# Substitutions in an antibody Fv against the HigA antitoxin

The target is a HigA family addiction module antitoxin.

Target sequence: MTTTGAEGLGGMRVPKDREPTHPGEMLKEEFLVPLGITQREFAERIGVSYVRLNELVNGRRGVTPSTALRLARALGTSSEFWLRGQMVWDLYRALHDEREARALERIRPIAG

Starting Fv, with each chain numbered sequentially: VH: QITLKESGPTLVKPTQTLTLTCTVSGFSLTDSSVHWIRQPPGKALEWLGVIFRFGKTVYNAAFMSRLTITKDNSKNQVVLTMNNMDPVDTATYYCARSRLGVNGLDYWGQGTLVTVSS VL: DIQMTQSPSSLSASVGDRVTITCKASQDIYNQLAWYQQKPGKAPKLLIYDATTRFTGVPDRFSGSGYGTDFTFTISSLQPEDIATYFCQQLNKPPFTFGQGTKLEIK

A model of the two together, with the target as the first chain:
């Protein structure tokens, strides 16, 4: 990698040297655990299954627009907060995926 | 290699304040959470609290009035402070890591025995 | 607080035996349970998380099952190096409490 710190496609701030926080981890550690709300209670509050919420907080499932709206409503955040976290996570994973990295290396910039 | 190591005094007098430092290596405190746990001799493990990667803390209510957990990400250190020590607080104190994808404490320090006696 | 009760408190078994340890939560913790092995004078090591998922590098003879309040940890064929105390921990709600432990000895 030719850059340090946050870098991404089109100049977005995506950390290149360390894994960003998954939005599910953010949900668990910054909201649910400190507030004493269990995953089951929160899943019921936002209308999703326990399994789906458990997968989200463990990083096995991403935040969709529908989930971001539900999180924002329940927690008093913007939906953008959750979607930006997911975007950063997804871009980080794509940049560190060997197949994707090889494919991106084959793309030639338009002469500049 | 991932390591955690507890350091601090091994003998403390009743009423004194205990300060323990957990020094981590092989991972960043910005990427993982650190828990503190203690084990009185021959007894069960007791969960004391956690400091999450962004600095938020959650404490066991039984200890909350006298327990503080802080960290310095740049020094790779997590600090436990426990006020008003009593002989019943004699225990081995551990720090342990948790991270995304593993719902458990995946790496533990070797522990440090703290004896509280007059 | 969620109480975690292990059974038995201790047990003796022969090499090759199937060993079963149970852990009961005082309220529903779903799959939010971990199992640890602690050898004398050493820190605990994570064996199982999410009730059934084996941690990296843990031998296949160790397994976990259960959901809700009743959980089981099994060693399918006991080995000499498995002498230890085993603990469960709930991770559903703080404080993240441990069971009192089960001391396993070889006959």
């Amino acid at each position: 990698m030719t850059t340090t710190g946050a870098e991404g496609l089109g100049g977005m701030r995506v950390p290149k040297d360390r894994e960003p926080t998954h939005p599910g981890e953010m949900l668990k550690e910054e909201f649910l655990v400190p507030l004493g709300i269990t995953q089951r209670e929160f899943a019921e509050r936002i209308g999703v299954s326990y399994v789906r919420l458990n997968e989200l907080v463990n990083g096995r499932r991403g935040v969709t627009p529908s989930t971001a709206l539900r999180l924002a409503r329940a927690l008093g955040t913007s939906s953008e907060f959750w979607l930006r976290g997911q975007m950063v996570w997804d871009l980080y994973r794509a940049l560190h995926d060997e197949r994707e990295a090889r494919a991106l290396e084959r793309i030639r910039p338009i002469a500049g | 290699q991932i390591t955690l190591k507890e350091s601090g005094p091994t003998l403390v007098k009743p009423t004194q304040t205990l300060t323990l430092t957990c020094t981590v290596s092989g991972f960043s405190l910005t990427d993982s959470s650190v828990h503190w746990i203690r084990q009185p001799p021959g007894k069960a493990l007791e969960w004391l609290g956690v400091i999450f990667r962004f600095g938020k803390t959650v404490y066991n209510a039984a200890f909350m009035s006298r327990l503080t957990i802080t960290k310095d990400n740049s020094k790779n250190q997590v600090v436990l402070t426990m006020n008003n020590m009593d002989p019943v607080d004699t225990a081995t104190y551990y720090c342990a890591r948790s991270r995304l994808g593993v719902n458990g404490l995946d790496y533990w320090g070797q522990g440090t025995l703290v004896t509280v006696s007059s | 607080d969620i109480q975690m009760t292990q059974s038995p408190s201790s047990l003796s078994a022969s090499v090759g035996d199937r060993v079963t340890i149970t852990c009961k939560a005082s309220q529903d913790i779903y799959n939010q349970l971990a199992w640890y092995q602690q050898k004398p004078g050493k820190a605990p090591k994570l064996l199982i998380y999410d009730a059934t998922t084996r941690f990296t590098g843990v031998p296949d003879r160790f397994s976990g099952s259960g959901y809700g309040t009743d959980f089981t940890f099994t060693i399918s064929s006991l080995q000499p190096e498995d002498i230890a105390t085993y603990f469960c921990q709930q991770l559903n709600k703080p404080p993240f409490t441990f069971g009192q432990g089960t001391k396993l000895e070889i006959k």

All structures and binding effects here are computed rather than measured, and may be mistaken.

## Heavy-chain L100F and light-chain D50Q

Placed in the starting Fv, our first working design, heavy-chain L100F and light-chain D50Q seem very unfavorable to predicted binding. Heavy-chain L100 sits against target H22, E25, N58, G59 and W89, while light-chain D50 only grazes target N58 and R60. The variant cannot be placed reliably, so we cannot say which substitution is responsible.

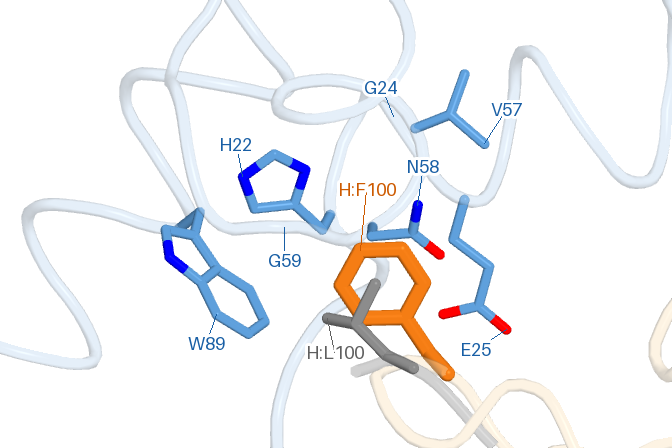
Heavy-chain L100F near target H22, E25, N58 and W89, with the old side chain gray, the new one orange and the target blue. The close-ups each come from a single predicted structure, whose polar contacts are dashed; the text goes by what most predictions agree on, which may be fewer bonds.

## Heavy-chain R53S and N103H

With heavy-chain R53S and N103H, predicted recognition of the target is far poorer. R53 lies against target T21 and forms a salt bridge with E25; N103 just reaches target K28 and N58. No dependable complex emerges, but serine cannot supply that salt bridge, which is one plausible cost.

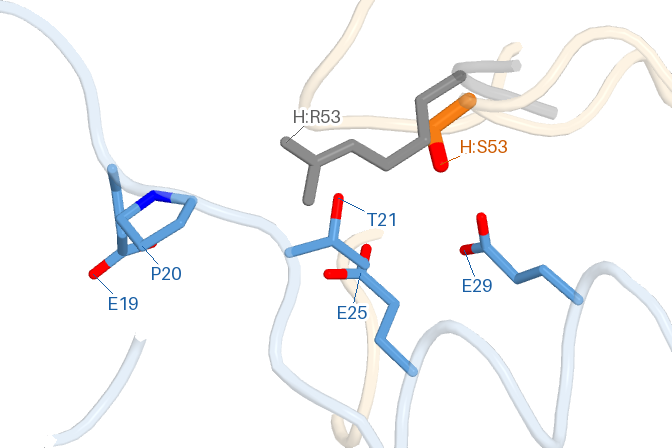
Heavy-chain R53S, overlaid on the earlier pose, near target T21 and E25.

## Heavy-chain R53T and G101A

Carrying heavy-chain R53T and G101A, the Fv is predicted to bind much worse than the working design. The charge facing target E25 is again removed, and G101, which brushes target N58, gains a methyl group. The pose is uncertain, though two losses involving R53 suggest that the arginine matters.

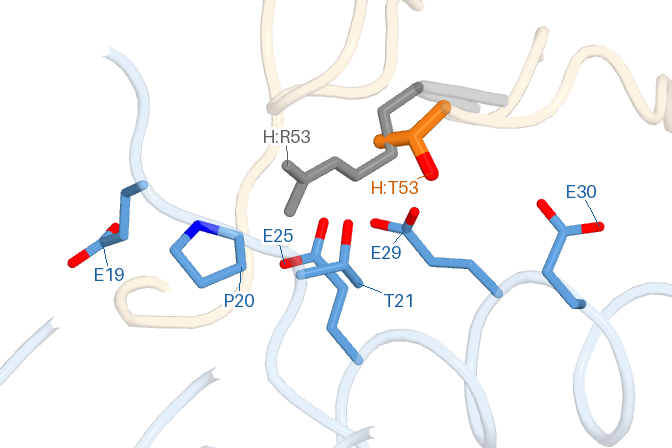
Heavy-chain R53T beside target T21, E25 and E29.

## Heavy-chain F54L and L100F

The Fv bearing heavy-chain F54L and L100F is predicted to outperform the working design, and replaces it. L54 keeps the contacts with target M26 and E30 but gives up T21. F100 holds target H22, E25, N58 and G59 but leaves W89.

Elsewhere, heavy-chain R53 settles against target E25, and light-chain D28 gains a salt bridge to target R40. Heavy-chain S33 loses its hydrogen bond to target E29, and heavy-chain K56 its salt bridge and backbone hydrogen bond to target E30. The benefit may come from this broader reseating. Since F100 can evidently be accommodated, its earlier result probably depends on the accompanying substitution.

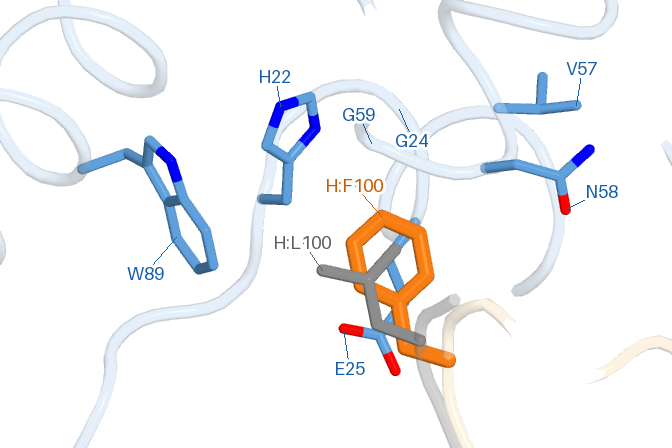
Heavy-chain L100F among target H22, E25, N58, G59 and W89.

## Heavy-chain F52Y and light-chain P94A

By the model's reckoning, heavy-chain F52Y with light-chain P94A makes a much weaker binder than the working design. F52 rests on target E29 and V33, and P94 meets the same valine. No trustworthy pose results; adding a hydroxyl while removing the proline ring may spoil the nonpolar enclosure of target V33.

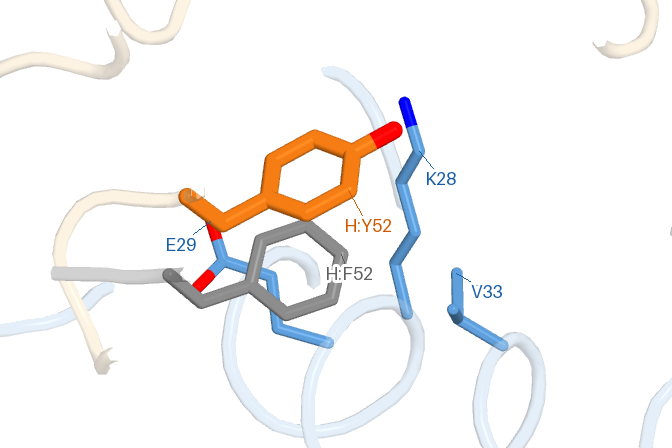
Heavy-chain F52Y beside target K28, E29 and V33.

## Heavy-chain S33F and G101L

For heavy-chain S33F with G101L, we'd expect binding far weaker than the working design's. Both original residues make only glancing contact, S33 with target E29 and G101 with target N58. Bulky replacements may find no room or distort their loops, although there is no reliable pose to check this against.

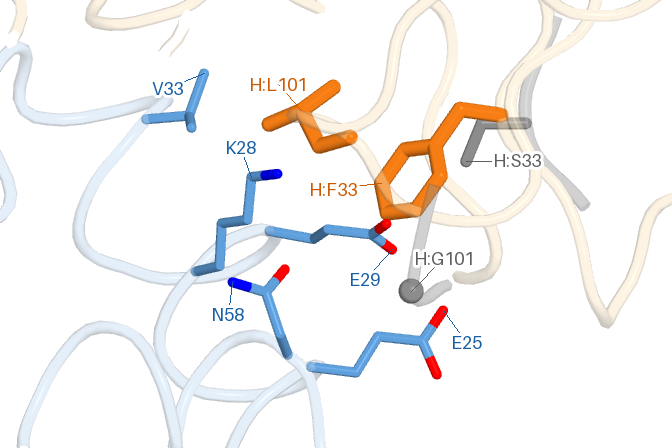
Heavy-chain S33F and G101L, overlaid on the earlier pose, near target E29 and N58.

## Heavy-chain T30W and D31H

Heavy-chain T30W and D31H appear favorable to predicted binding, and both join the working design. T30 hardly reaches target R18, and D31 has no consistent partner. Now W30 lies against target R18, and H31 against both R18 and E19.

Aromatic rings suit arginine's flat guanidinium group, and removing an aspartate near target E19 may ease repulsion. The pair comes out ahead even though light-chain D28 loses its salt bridge to target R40.

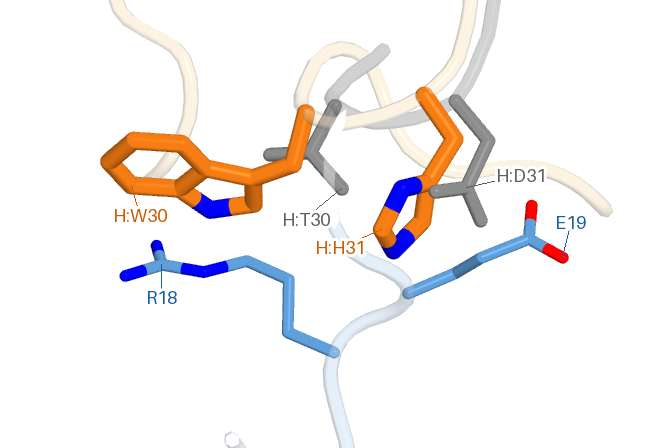
Heavy-chain T30W and D31H beside target R18 and E19.

## Heavy-chain F52Y and F100S

In the heavy-chain F52Y and F100S variant, modelled recognition is much poorer. F52 ordinarily meets target E29 and V33, while F100 covers target H22, E25, N58 and G59. The variant has no convincing placement. Serine probably cannot span that second patch, but the tyrosine is also suspect, having now featured in two losses.

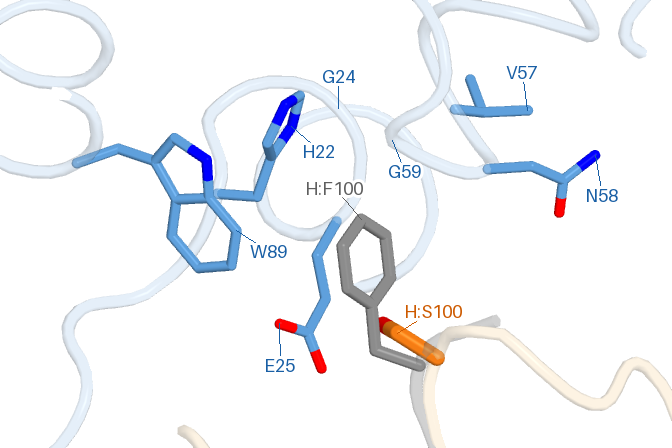
Heavy-chain F100S, overlaid on the earlier pose, near target H22, E25, N58 and G59.

## Heavy-chain N103S and light-chain N31H

With heavy-chain N103S and light-chain N31H, the Fv is expected to bind far worse than the working design. There, N103 hydrogen-bonds to target K28 and N31 to target Y50. The new arrangement is unresolved, but serine may be too short, and histidine too differently shaped, to reproduce those bonds.

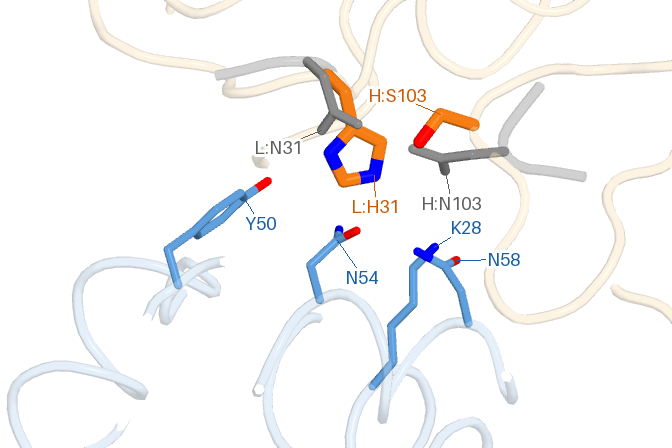
Heavy-chain N103S and light-chain N31H, overlaid on the earlier pose, near target K28 and Y50.

## Heavy-chain F52I and light-chain Y30F

The design bearing heavy-chain F52I and light-chain Y30F falls far below the working design in predicted binding. A branched side chain replaces the flat ring against target E29 and V33, while Y30, which touches target R40 and Y50, loses only its hydroxyl. The heavy-chain change looks more disruptive, but no firm pose supports that inference.

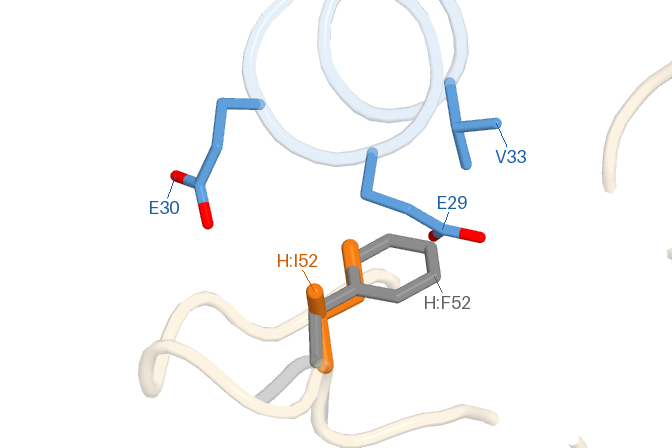
Heavy-chain F52I beside target E29, E30 and V33.

## Heavy-chain F52K and L54N

As modelled, the heavy-chain F52K and L54N variant is a far weaker binder than the working design. Two nonpolar residues turn polar: F52 against target E29 and V33, and L54 against target M26 and E30. The Fv finds no well-defined position, suggesting that this surface needs hydrophobic cover despite its glutamates.

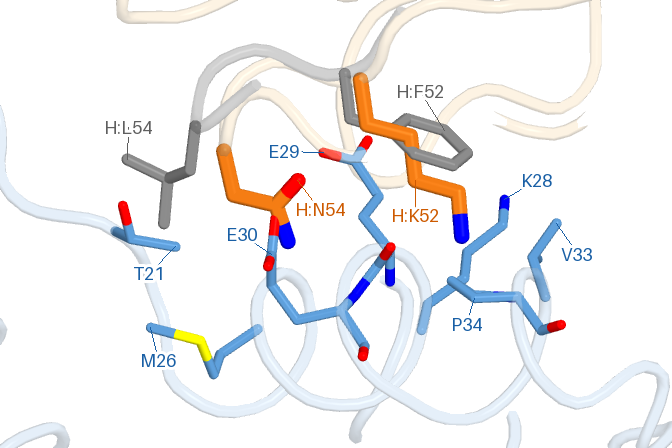
Heavy-chain F52K and L54N, overlaid on the earlier pose, near target M26, E29, E30 and V33.

## Heavy-chain F100I and light-chain Q32W

From heavy-chain F100I and light-chain Q32W, we'd expect much weaker binding than the working design's. Isoleucine removes the ring lying on target H22, E25, N58 and G59, and tryptophan replaces a glutamine that hydrogen-bonds to target Y50. Either poorer packing or crowding at that tyrosine could be responsible; the complex is too uncertain to tell.

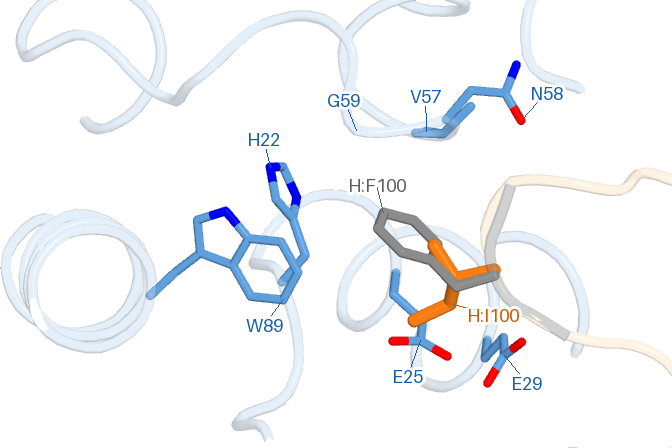
Heavy-chain F100I, overlaid on the earlier pose, near target H22, E25, N58 and G59.

## Light-chain Y30S and N92D

Light-chain Y30S and N92D seem to favor binding in the prediction, and both are carried forward. S30 stays against target Y50 but no longer touches R40, and D92 contacts target T38 as the asparagine does.

Light-chain D28 now lies against target R40 and recovers its salt bridge, while heavy-chain N103 adds a hydrogen bond to target N58. Removing the ring may let the arginine reach D28, and the added negative charge may help, but the two substitutions are not tested separately.

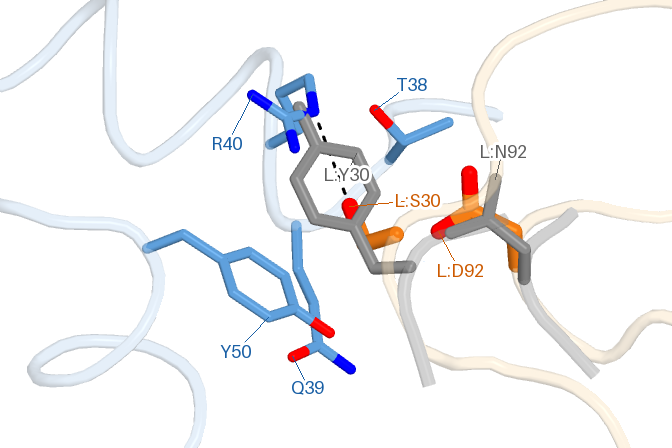
Light-chain Y30S and N92D near target T38, R40 and Y50.

## Heavy-chain K56N and light-chain K93L

With heavy-chain K56N and light-chain K93L, computed recognition is far poorer. K56 lies along target E30 and P34; N56 keeps E30, loses P34 and hydrogen-bonds to the backbone of target E29. L93 retains the lysine's contact with target T38 and adds G36, while heavy-chain L54 shifts from target M26 to T21.

These exchanges do not explain so large a drop. Removing two positive charges near a glutamate-rich helix might contribute.

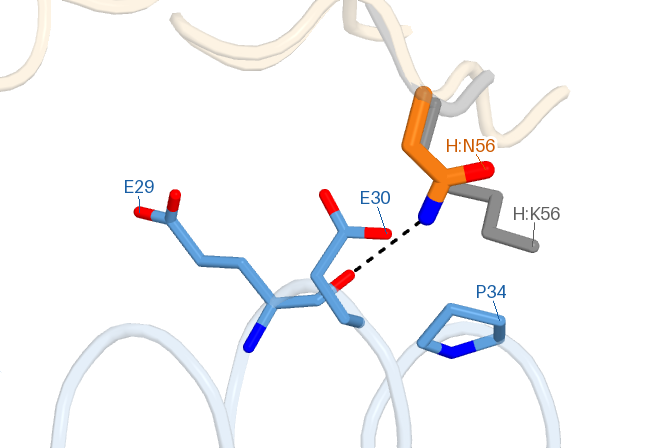
Heavy-chain K56N beside target E29, E30 and P34.

## Heavy-chain F100W and light-chain S30E

Carrying heavy-chain F100W and light-chain S30E, the Fv is predicted to bind much worse than the working design. Yet W100 keeps all the phenylalanine's partners, adds target V57 and W89, and hydrogen-bonds to the V57 backbone. Light-chain E30 touches target R40 as well as Y50, and heavy-chain R53 gains a hydrogen bond to target T21.

The contacts leave the loss unexplained, though strain or the cost of burying a charge is possible.

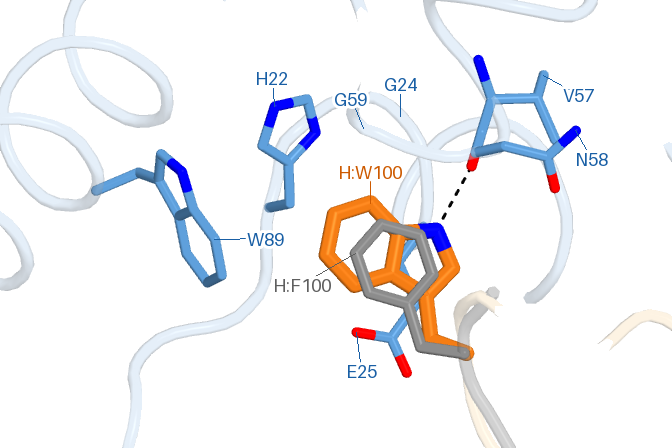
Heavy-chain F100W among target H22, E25, V57, N58 and W89.

## The resulting Fv

The best design combines heavy-chain T30W, D31H, F54L and L100F with light-chain Y30S and N92D. It is predicted to bind far better than the starting Fv, with a confidently modelled interface.

Final sequence: VH: QITLKESGPTLVKPTQTLTLTCTVSGFSLWHSSVHWIRQPPGKALEWLGVIFRLGKTVYNAAFMSRLTITKDNSKNQVVLTMNNMDPVDTATYYCARSRFGVNGLDYWGQGTLVTVSS VL: DIQMTQSPSSLSASVGDRVTITCKASQDISNQLAWYQQKPGKAPKLLIYDATTRFTGVPDRFSGSGYGTDFTFTISSLQPEDIATYFCQQLDKPPFTFGQGTKLEIK

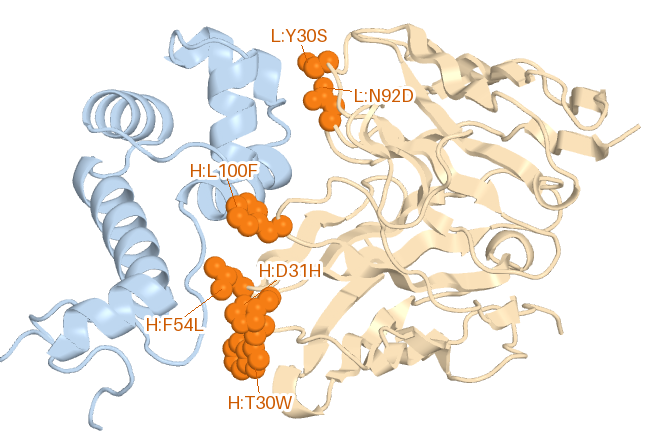
The final complex, with the target pale blue, the Fv pale orange and side chains that differ from the start as orange spheres.

## What this target wants from a binder

The predictions favor nonpolar cover over the target helix around M26 to P34. Heavy-chain F52 and V58 and light-chain P94 and F96 surround target V33, while heavy-chain L54 meets target M26. They also favor rings at heavy-chain 30 and 31 against target R18 and E19, and phenylalanine at heavy-chain 100, alongside L54, against target H22 and N58.

The preferred polar partners are heavy-chain R53 for target E25, heavy-chain N103 for target K28 and N58, light-chain N31 and Q32 for target Y50, and light-chain D28 for target R40. Light-chain S30 and D92 do well together, and heavy-chain K56 and light-chain K93 seem worth keeping.

Substitutions always come in pairs here, so individual preferences remain inferences. Still, the predictions disfavor every design that replaces heavy-chain F52 or R53, enlarges heavy-chain G101 or alters heavy-chain N103. They also caution against adding bulk merely to gain contacts, since a fuller interface can accompany much weaker predicted binding.